Client: The target is a putative bacterial toxin of the PIN family, from a toxin-antitoxin system.

Its sequence is: MIRAIIDTNVLMSGIFWSGMPAKILDAWQEKKIKVVISPDILEEYTRVSKILSKKYSGVDIMPIIDLITIYSELFTPQPLPTSVSRDPDDDKFLALAIAANCKIIITGDRDLLDIQNYAGVTCIKPIDFIKLYLEKK

My starting antibody Fv is: VH: QVQLVQSGAEVKKPGASVKVSCKGSGYTFSDYAIHWVRQAPGQRLEWIGEINLEDLDIKYNQKFKGRVTLTVDISASTAYMELSSLRSEDTAVYYCARQQGLIGMDIWGQGTLVTVSS VL: DVVMTQSPLSLPVTPGEPASISCRSSQSIDGGFSFLKFNWYLQKPGQSPQLLIYGISFRFSGVPDRFSGSGSGTDFTLKISRVEAEDVGVYYCMQRTLTSTTFGQGTKVEIK

The predicted pose of the binder on its target:
């Protein structure tokens, strides 16, 4: 079971659309992945999900967010000592990775992807994660 | 308005092929997978297959593998299901349905009656 | 292959009375997000199927609160607390796996 942090856009894309992020969530459902979260990331998941639920009126996503909390490992990281990403809002994913000793952040965000192996943490696109970690087995 | 509109009814002879179209409108077609499901008269729903429109990955019901082909024209926002070597038991209404991510088949086409008779 | 078994296959009801439909899956649905792989669909007479319940128990948009779903493991139930005339049709349970999607036989609900 591979421990990974999933950025907000990957999670939401996997819930609402049928692309590579949806395959990440399928792997989670089959217990091939263990998702790691923090209160800050869960708050962002909740805020973004409320916006998308208004746009996609057929879906109440809040029960799904509650179930994410149940099936994830929760950590409360300390803030990073200095800003690392070009977007400070992304530093919470790195802080979580360090606090949880989680080596993988699944993201399509260029600001995170441009960070080269910060503290042993790999930021990786959904398609590359699937190829490297899911299809090899 | 989000909708799937299917091609019209078809009458075919045994041994022929049929190709049903399913055009999506009111949304970004390539963001969703398309299922194909059929229903013979008085019978249950029967899943035929699913095509993921982002990577063109296809899953077939093994019952139909070898006789069914799922394709898509992204630029025309249209999915296709072709069934070959038709038999009378292939007489059914054929539906397309959009997969809303992990939720389910939230939008269905109106159905296409395919009648196979000698 | 997954087999979905519904009971009963025919359910005559009197308007205003409750109805209950059972579905049993040959494969367990427990664990992680796998509960989102189990849905209920309604096909009203002369219409395409429509999504009714997703993720075992979540009502799709526009579905009245008289409909409720429950279950775990291999055993699932759809309940209608007070049947209305517009509720007639065939109810299907469905399970989606990574490789396939399987519907139950259907339960025909009709007014007696």
């Amino acid at each position: 079971m591979i421990r990974a942090i999933i950025d907000t856009n990957v999670l939401m894309s996997g819930i609402f659309w049928s692309g590579m992020p949806a395959k990440i969530l399928d792997a989670w459902q089959e217990k091939k992945i263990k998702v790691v979260i923090s209160p800050d990331i869960l708050e962002e998941y909740t805020r973004v999900s409320k916006i998308l639920s208004k746009k996609y009126s057929g879906v109440d996503i809040m029960p799904i967010i509650d179930l994410i909390t149940i099936y994830s490992e929760l950590f409360t990281p300390q803030p990073l000592p200095t800003s690392v990403s070009r977007d400070p809002d992304d530093d919470k994913f790195l802080a979580l990775a360090i606090a949880a000793n989680c080596k993988i952040i699944i993201t399509g965000d260029r600001d995170l992807l441009d960070i080269q192996n910060y503290a042993g943490v790999t930021c990786i696109k959904p398609i590359d994660f699937i190829k490297l970690y899911l299809e090899k087995k | 308005q989000v909708q799937l509109v299917q091609s019209g009814a078809e009458v075919k002879k045994p041994g022929a092929s049929v190709k049903v179209s399913c055009k999506g409108s009111g949304y970004t077609f390539s963001d969703y997978a398309i299922h194909w499901v059929r229903q013979a008269p008085g019978q249950r729903l029967e899943w035929i297959g699913e095509i993921n429109l982002e990577d063109l990955d296809i899953k077939y019901n093994q019952k139909f593998k070898g006789r069914v082909t799922l394709t898509v024209d992204i630029s025309a926002s249209t999915a296709y299901m072709e069934l070959s070597s038709l038999r009378s038991e292939d007489t059914a209404v054929y539906y397309c349905a959009r997969q809303q991510g992990l939720i389910g088949m939230d939008i269905w086409g109106q159905g296409t009656l395919v009648t196979v008779s000698s | 292959d997954v087999v979905m078994t519904q009971s009963p296959l025919s359910l005559p009801v009197t308007p205003g009375e409750p109805a209950s439909i059972s579905c049993r899956s040959s494969q367990s649905i427990d664990g992680g997000f796998s509960f989102l792989k189990f849905n209920w669909y309604l096909q009203k007479p002369g219409q395409s199927p429509q999504l009714l319940i997703y993720g075992i128990s979540f009502r799709f948009s526009g579905v009245p609160d008289r409909f409720s779903g429950s279950g775990s493991g291999t055993d699932f139930t759809l309940k209608i607390s007070r049947v209305e005339a517009e509720d007639v049709g065939v109810y299907y349970c469905m399970q989606r796996t990574l490789t396939s999607t399987t519907f139950g036989q259907g339960t025909k609900v009709e007014i007696k």

Where is the site?

Consultant: It spans helices and loops around target residues 14–31 and 58–71, with numbering sequential along each chain, antibody included. All structures and outcomes here are computed rather than measured, each effect reflecting how a structure predictor rates the interface.

Client: What happens with heavy Q100L and light K37R?

Consultant: That mutant comes out far ahead in the prediction and becomes the parent sequence, the baseline for comparison. In CDR-H3, heavy 100 trades a hydrogen bond to target Phe16's backbone for hydrophobic contact with target Val59. In CDR-L1, light 37 loses its salt bridge to target Asp26 but adds a hydrogen bond to target Gln29. Neither swap can be credited alone.

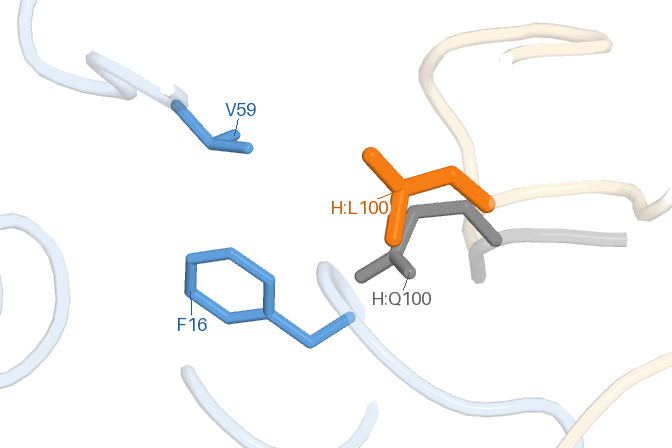
Heavy Q100L, old side chain gray and new orange, with target Phe16 and Val59 in blue. In every panel, a dashed line is a polar contact in that particular model; the text follows the consensus of the predictions, so the two can differ.

Client: And heavy L102V with light F33L?

Consultant: It outperforms the parent sequence in silico, so both swaps carry forward. Heavy Val102 keeps leucine's backbone hydrogen bond to target Ile15 and its packing against target Ile15 and Leu25. Light Leu33 still meets target Trp28, Gln29 and Leu67, but no longer Leu25 or Ile68. These contacts don't explain the gain.

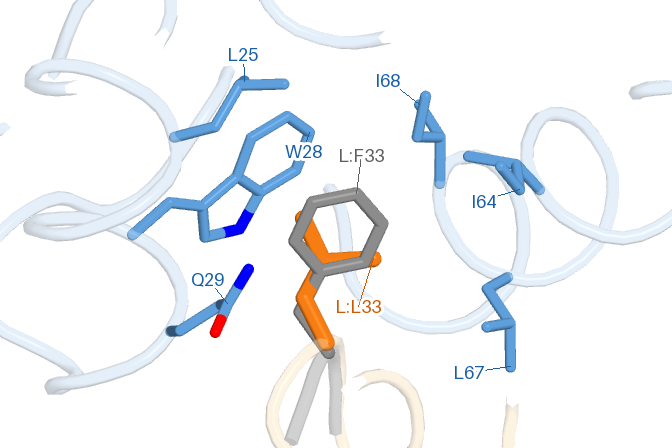
Light F33L with target Trp28, Gln29, Leu67 and Ile68.

Client: What about light L98W, in CDR-L3?

Consultant: It is expected to be a much weaker binder. Leucine rests against target Asp26 and Glu30, while tryptophan keeps only the latter. Salt bridges appear elsewhere, but light Leu33 and Leu36 both lose target Leu67, so the bulky ring may shift the light chain.

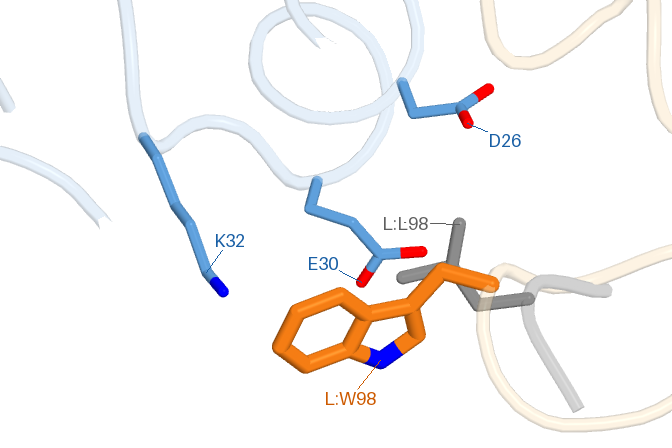
Light L98W with target Asp26, Glu30 and Lys32.

Client: How do heavy N52Y and light S34R fare?

Consultant: They come out behind in the prediction. In CDR-H2, heavy Asn52's hydrogen bond to target Ser18's backbone gives way to tyrosine packing against target Ser18 and Lys23. Light 34 goes from grazing target Gln29 to a salt bridge with target Glu30. The lost bond may outweigh these additions, though either swap could be responsible.

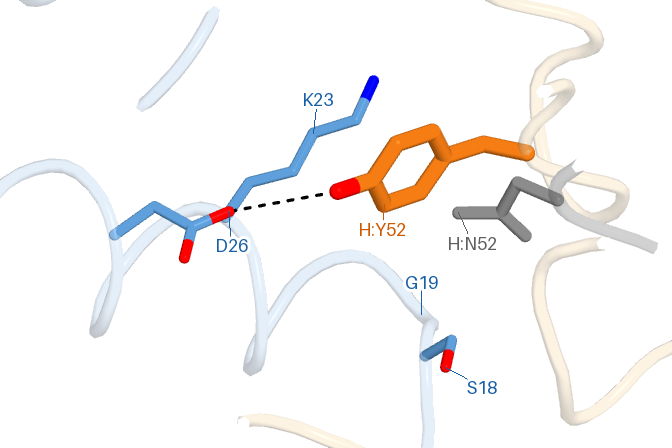
Heavy N52Y with target Ser18, Gly19 and Lys23.

Client: Heavy Y32D together with heavy I103L?

Consultant: That mutant is far less likely to bind, by the model. In the parent sequence, heavy Tyr32 of CDR-H1 lies against target Trp17 and hydrogen-bonds to it, while heavy Ile103 only brushes target Val59, Ile61 and Ile64. The mutant can't be placed reliably, so its contacts are unknown; aspartate may be a poor partner for tryptophan's ring.

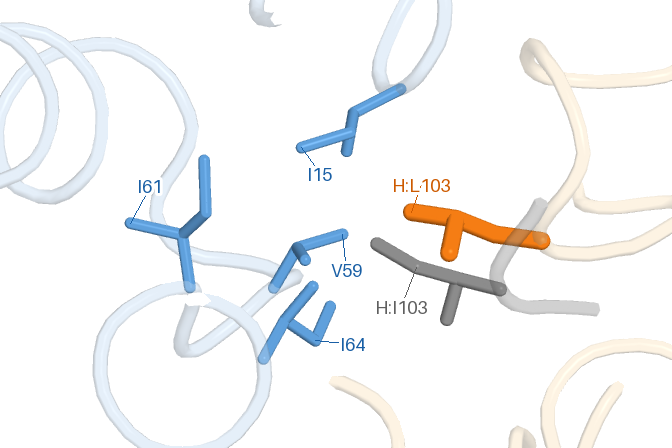
Heavy I103L with target Ile15, Val59, Ile61 and Ile64.

Client: What does light Y54D do?

Consultant: It underperforms badly in silico. This framework tyrosine hydrogen-bonds to target Asp60's backbone and covers target Ile64. No trustworthy arrangement emerges for the mutant, but aspartate presumably lacks the reach and brings negative charge near an acidic residue.

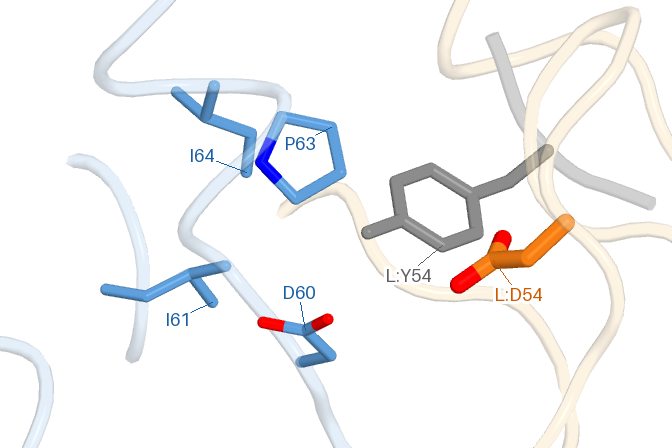
Light Y54D with target Asp60, Pro63 and Ile64.

Client: And heavy Y32Q?

Consultant: It comes out about level in the prediction, so tyrosine stays. Glutamine still lies against target Trp17 but hydrogen-bonds to target Phe16's backbone instead, while heavy Gly101 loses its own bond there. An aromatic ring appears dispensable at this position.

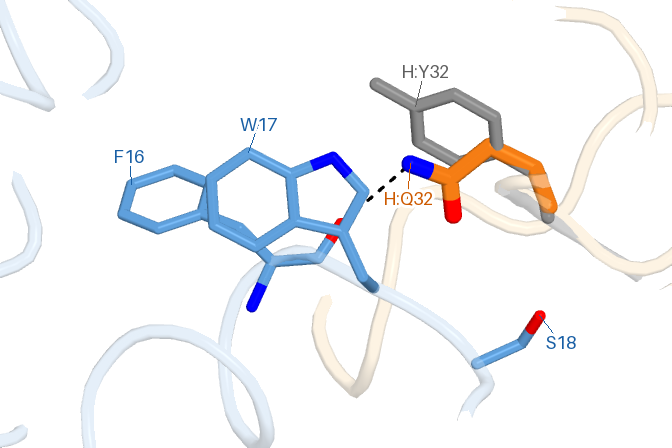
Heavy Y32Q with target Phe16, Trp17 and Ser18.

Client: What about heavy L100R plus light L98Y?

Consultant: The pair falls far behind in the prediction. Heavy Leu100 only skims the target in this parent sequence, whereas arginine presses against target Phe16 and hydrogen-bonds to its backbone. Meanwhile heavy Gly101 and Val102 lose their backbone bonds to target Phe16 and Ile15, and light 98 keeps target Glu30 but loses Asp26. Arginine may displace CDR-H3, although its effect isn't isolated.

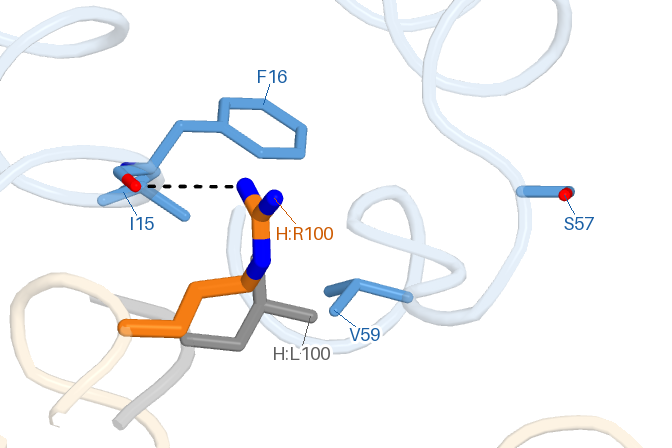
Heavy L100R with target Ile15, Phe16, Ser57 and Val59.

Client: How about heavy G101R with light L36V?

Consultant: A much weaker binder is expected. Heavy Gly101 normally bonds backbone to backbone with target Phe16, and light Leu36 sits against target Ile64 and Leu67. The mutant's placement is too uncertain to read contacts from. Arginine might not fit where glycine does, or the shorter valine might miss the target helix.

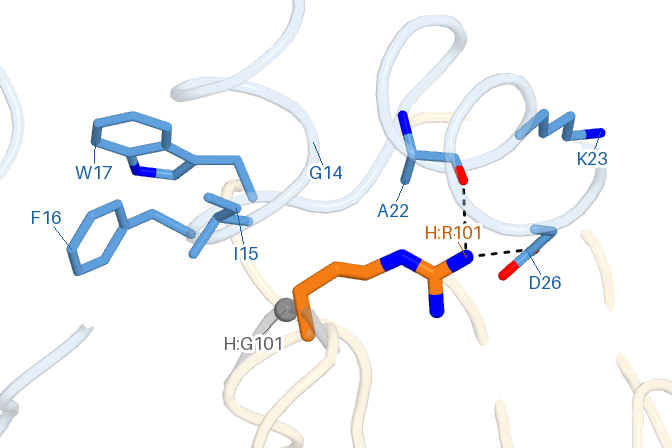
Heavy G101R with target Ile15, Phe16, Trp17 and nearby residues.

Client: And heavy D31L with light L98Y?

Consultant: By the model, it is about as likely to bind as the parent sequence, which stays. Heavy Leu31 preserves aspartate's contact with target Trp17 and its backbone bond to target Ser18, which needs no particular side chain. Light Tyr98 here retains both target Asp26 and Glu30, adding hydrogen bonds to the target backbone at Gln29 and Glu30 without net benefit.

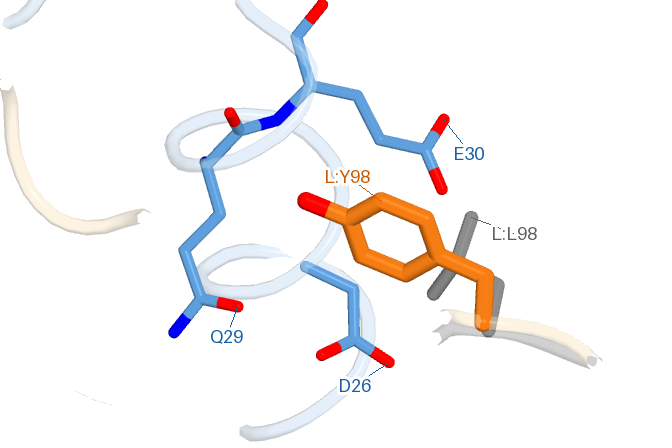
Light L98Y with target Asp26, Gln29 and Glu30.

Client: What comes of heavy Y32P and heavy L100D?

Consultant: They underperform by a wide margin in silico, leaving no dependable picture of the complex. Proline can't offer tyrosine's hydrogen bond to target Trp17 and may distort CDR-H1. Aspartate puts charge where leucine lightly touches hydrophobic target Ile15, Phe16 and Val59. Either could account for the loss.

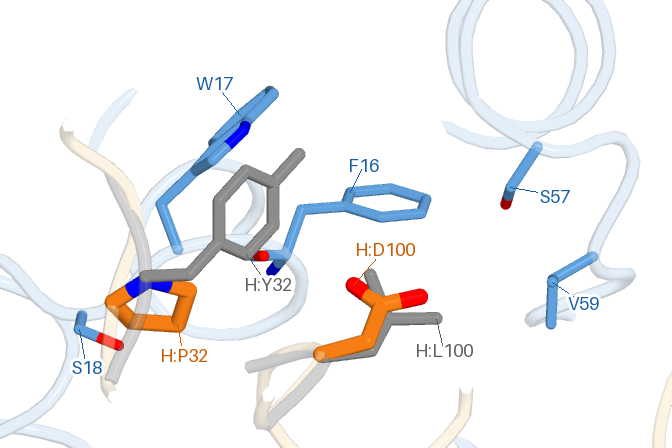
Heavy Y32P and L100D laid onto the parent sequence's pose, with target Phe16, Trp17 and Val59.

Client: What about heavy E54S?

Consultant: It is expected to be a stronger binder and becomes the parent sequence. In CDR-H2, glutamate leans on target Gly19, whereas serine hydrogen-bonds to target Ser18's backbone. Light Phe35 also gains contact with target Leu67. A short hydroxyl side chain plausibly suits this loop because it can donate a bond to exposed backbone.

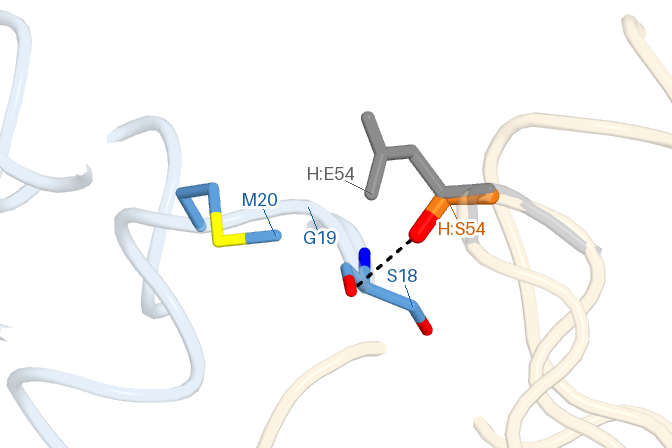
Heavy E54S with target Ser18, Gly19 and Met20.

Client: And light S34G?

Consultant: The prediction is essentially unchanged, so serine stays. Both residues only graze target Gln29, suggesting a peripheral position. Light Leu33 picks up target Tyr71 and light Leu36 picks up target Gln29, to no evident advantage.

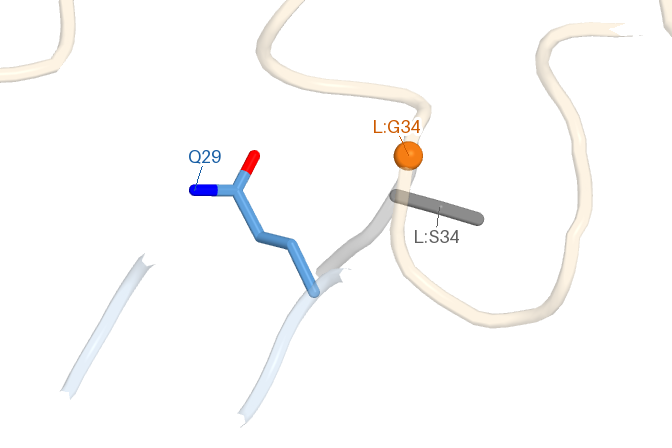
Light S34G with target Gln29.

Client: How does light F35V do?

Consultant: It is more likely to bind, by the model, and the swap joins the parent sequence. Phenylalanine in this CDR-L1 position touches target Leu67 and Tyr71; valine keeps just Leu67. A compact hydrophobic group may settle more easily against that helix, but the contacts alone don't show why.

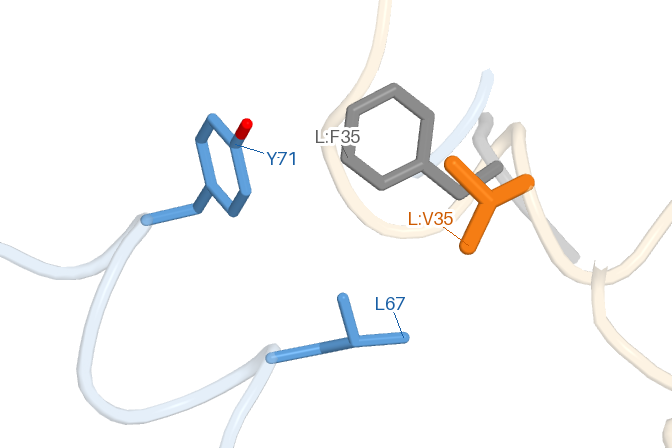
Light F35V with target Leu67 and Tyr71.

Client: Light F60V combined with light L98I?

Consultant: The mutant roughly ties in silico, and neither swap is kept. In CDR-L2, light Phe60 touches target Val59, while valine finds no consistent partner. Light Ile98 meets target Asp26 and Glu30 just as leucine does. The phenylalanine contact looks expendable, unless the swaps offset each other.

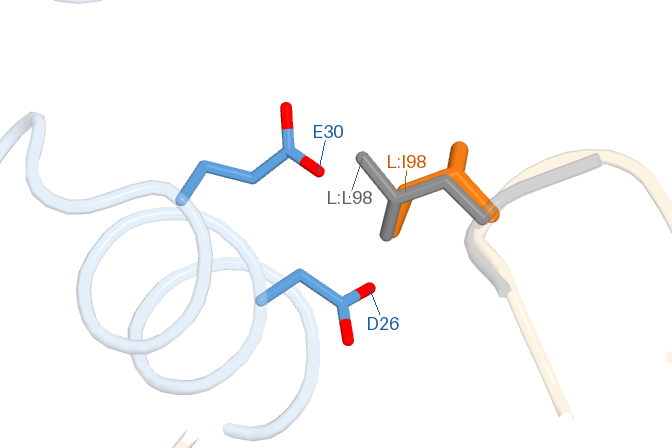
Light L98I with target Asp26 and Glu30.

Client: And light L36E with light Y54A?

Consultant: That comes out far behind in the prediction. Light 36 leaves target Ile64 and Leu67 and merely brushes target Gln29. Light Ala54 loses tyrosine's hold on target Asp60 and Ile64. Light Arg37's salt bridge to target Glu30 disappears too, as does light Phe58's contact with target Leu67. Together, the swaps probably uncover the helix's hydrophobic face.

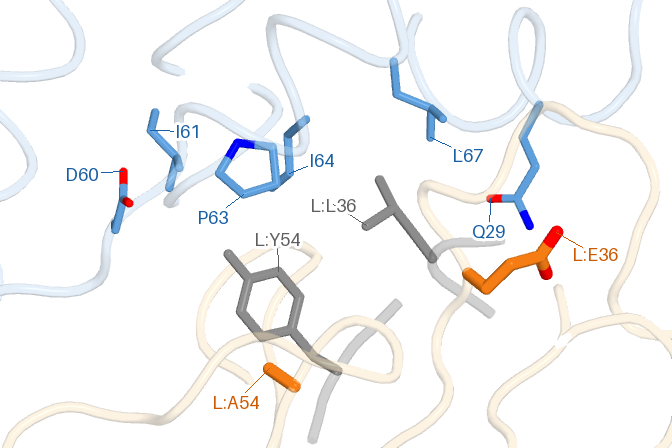
Light L36E and Y54A with target Gln29, Asp60, Ile64 and Leu67.

Client: Which design leads overall?

Consultant: The one carrying heavy E54S, Q100L and L102V with light F33L, F35V and K37R. It is expected to be a much stronger binder than the starting antibody.

Its sequence is: VH: QVQLVQSGAEVKKPGASVKVSCKGSGYTFSDYAIHWVRQAPGQRLEWIGEINLSDLDIKYNQKFKGRVTLTVDISASTAYMELSSLRSEDTAVYYCARQLGVIGMDIWGQGTLVTVSS VL: DVVMTQSPLSLPVTPGEPASISCRSSQSIDGGLSVLRFNWYLQKPGQSPQLLIYGISFRFSGVPDRFSGSGSGTDFTLKISRVEAEDVGVYYCMQRTLTSTTFGQGTKVEIK

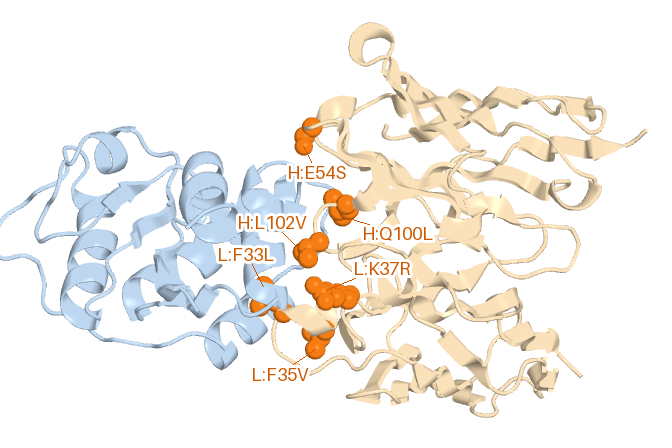
The final complex, target pale blue and binder pale orange, with side chains that differ from the start as orange spheres.

Client: So what does this target want from a binder?

Consultant: Along target Ile15 to Ser18, the predictions favor backbone hydrogen bonds from heavy Asp31, Ala33, Gly101 and Val102, supported by short polar side chains at heavy 52 and 54. Heavy 32 can be tyrosine or glutamine against target Trp17, and heavy Asp55 pairs with target Lys23.

Over target Pro63, Ile64 and Leu67, they favor hydrophobic cover from light Val35, Leu36, Tyr54 and Phe58, with the tyrosine also bonding to target Asp60's backbone. Around target Asp26 to Glu30, the preferred design has light Leu33, Arg37 and Leu98; isoleucine or tyrosine at light 98 seems tolerated when contact with target Asp26 survives.

The predictions disfavor aspartate at light 54 and tryptophan at light 98. With less certainty, since those swaps come in pairs, they also discourage charge at heavy 100, heavy 101 or light 36, aspartate or proline at heavy 32, and tyrosine at heavy 52.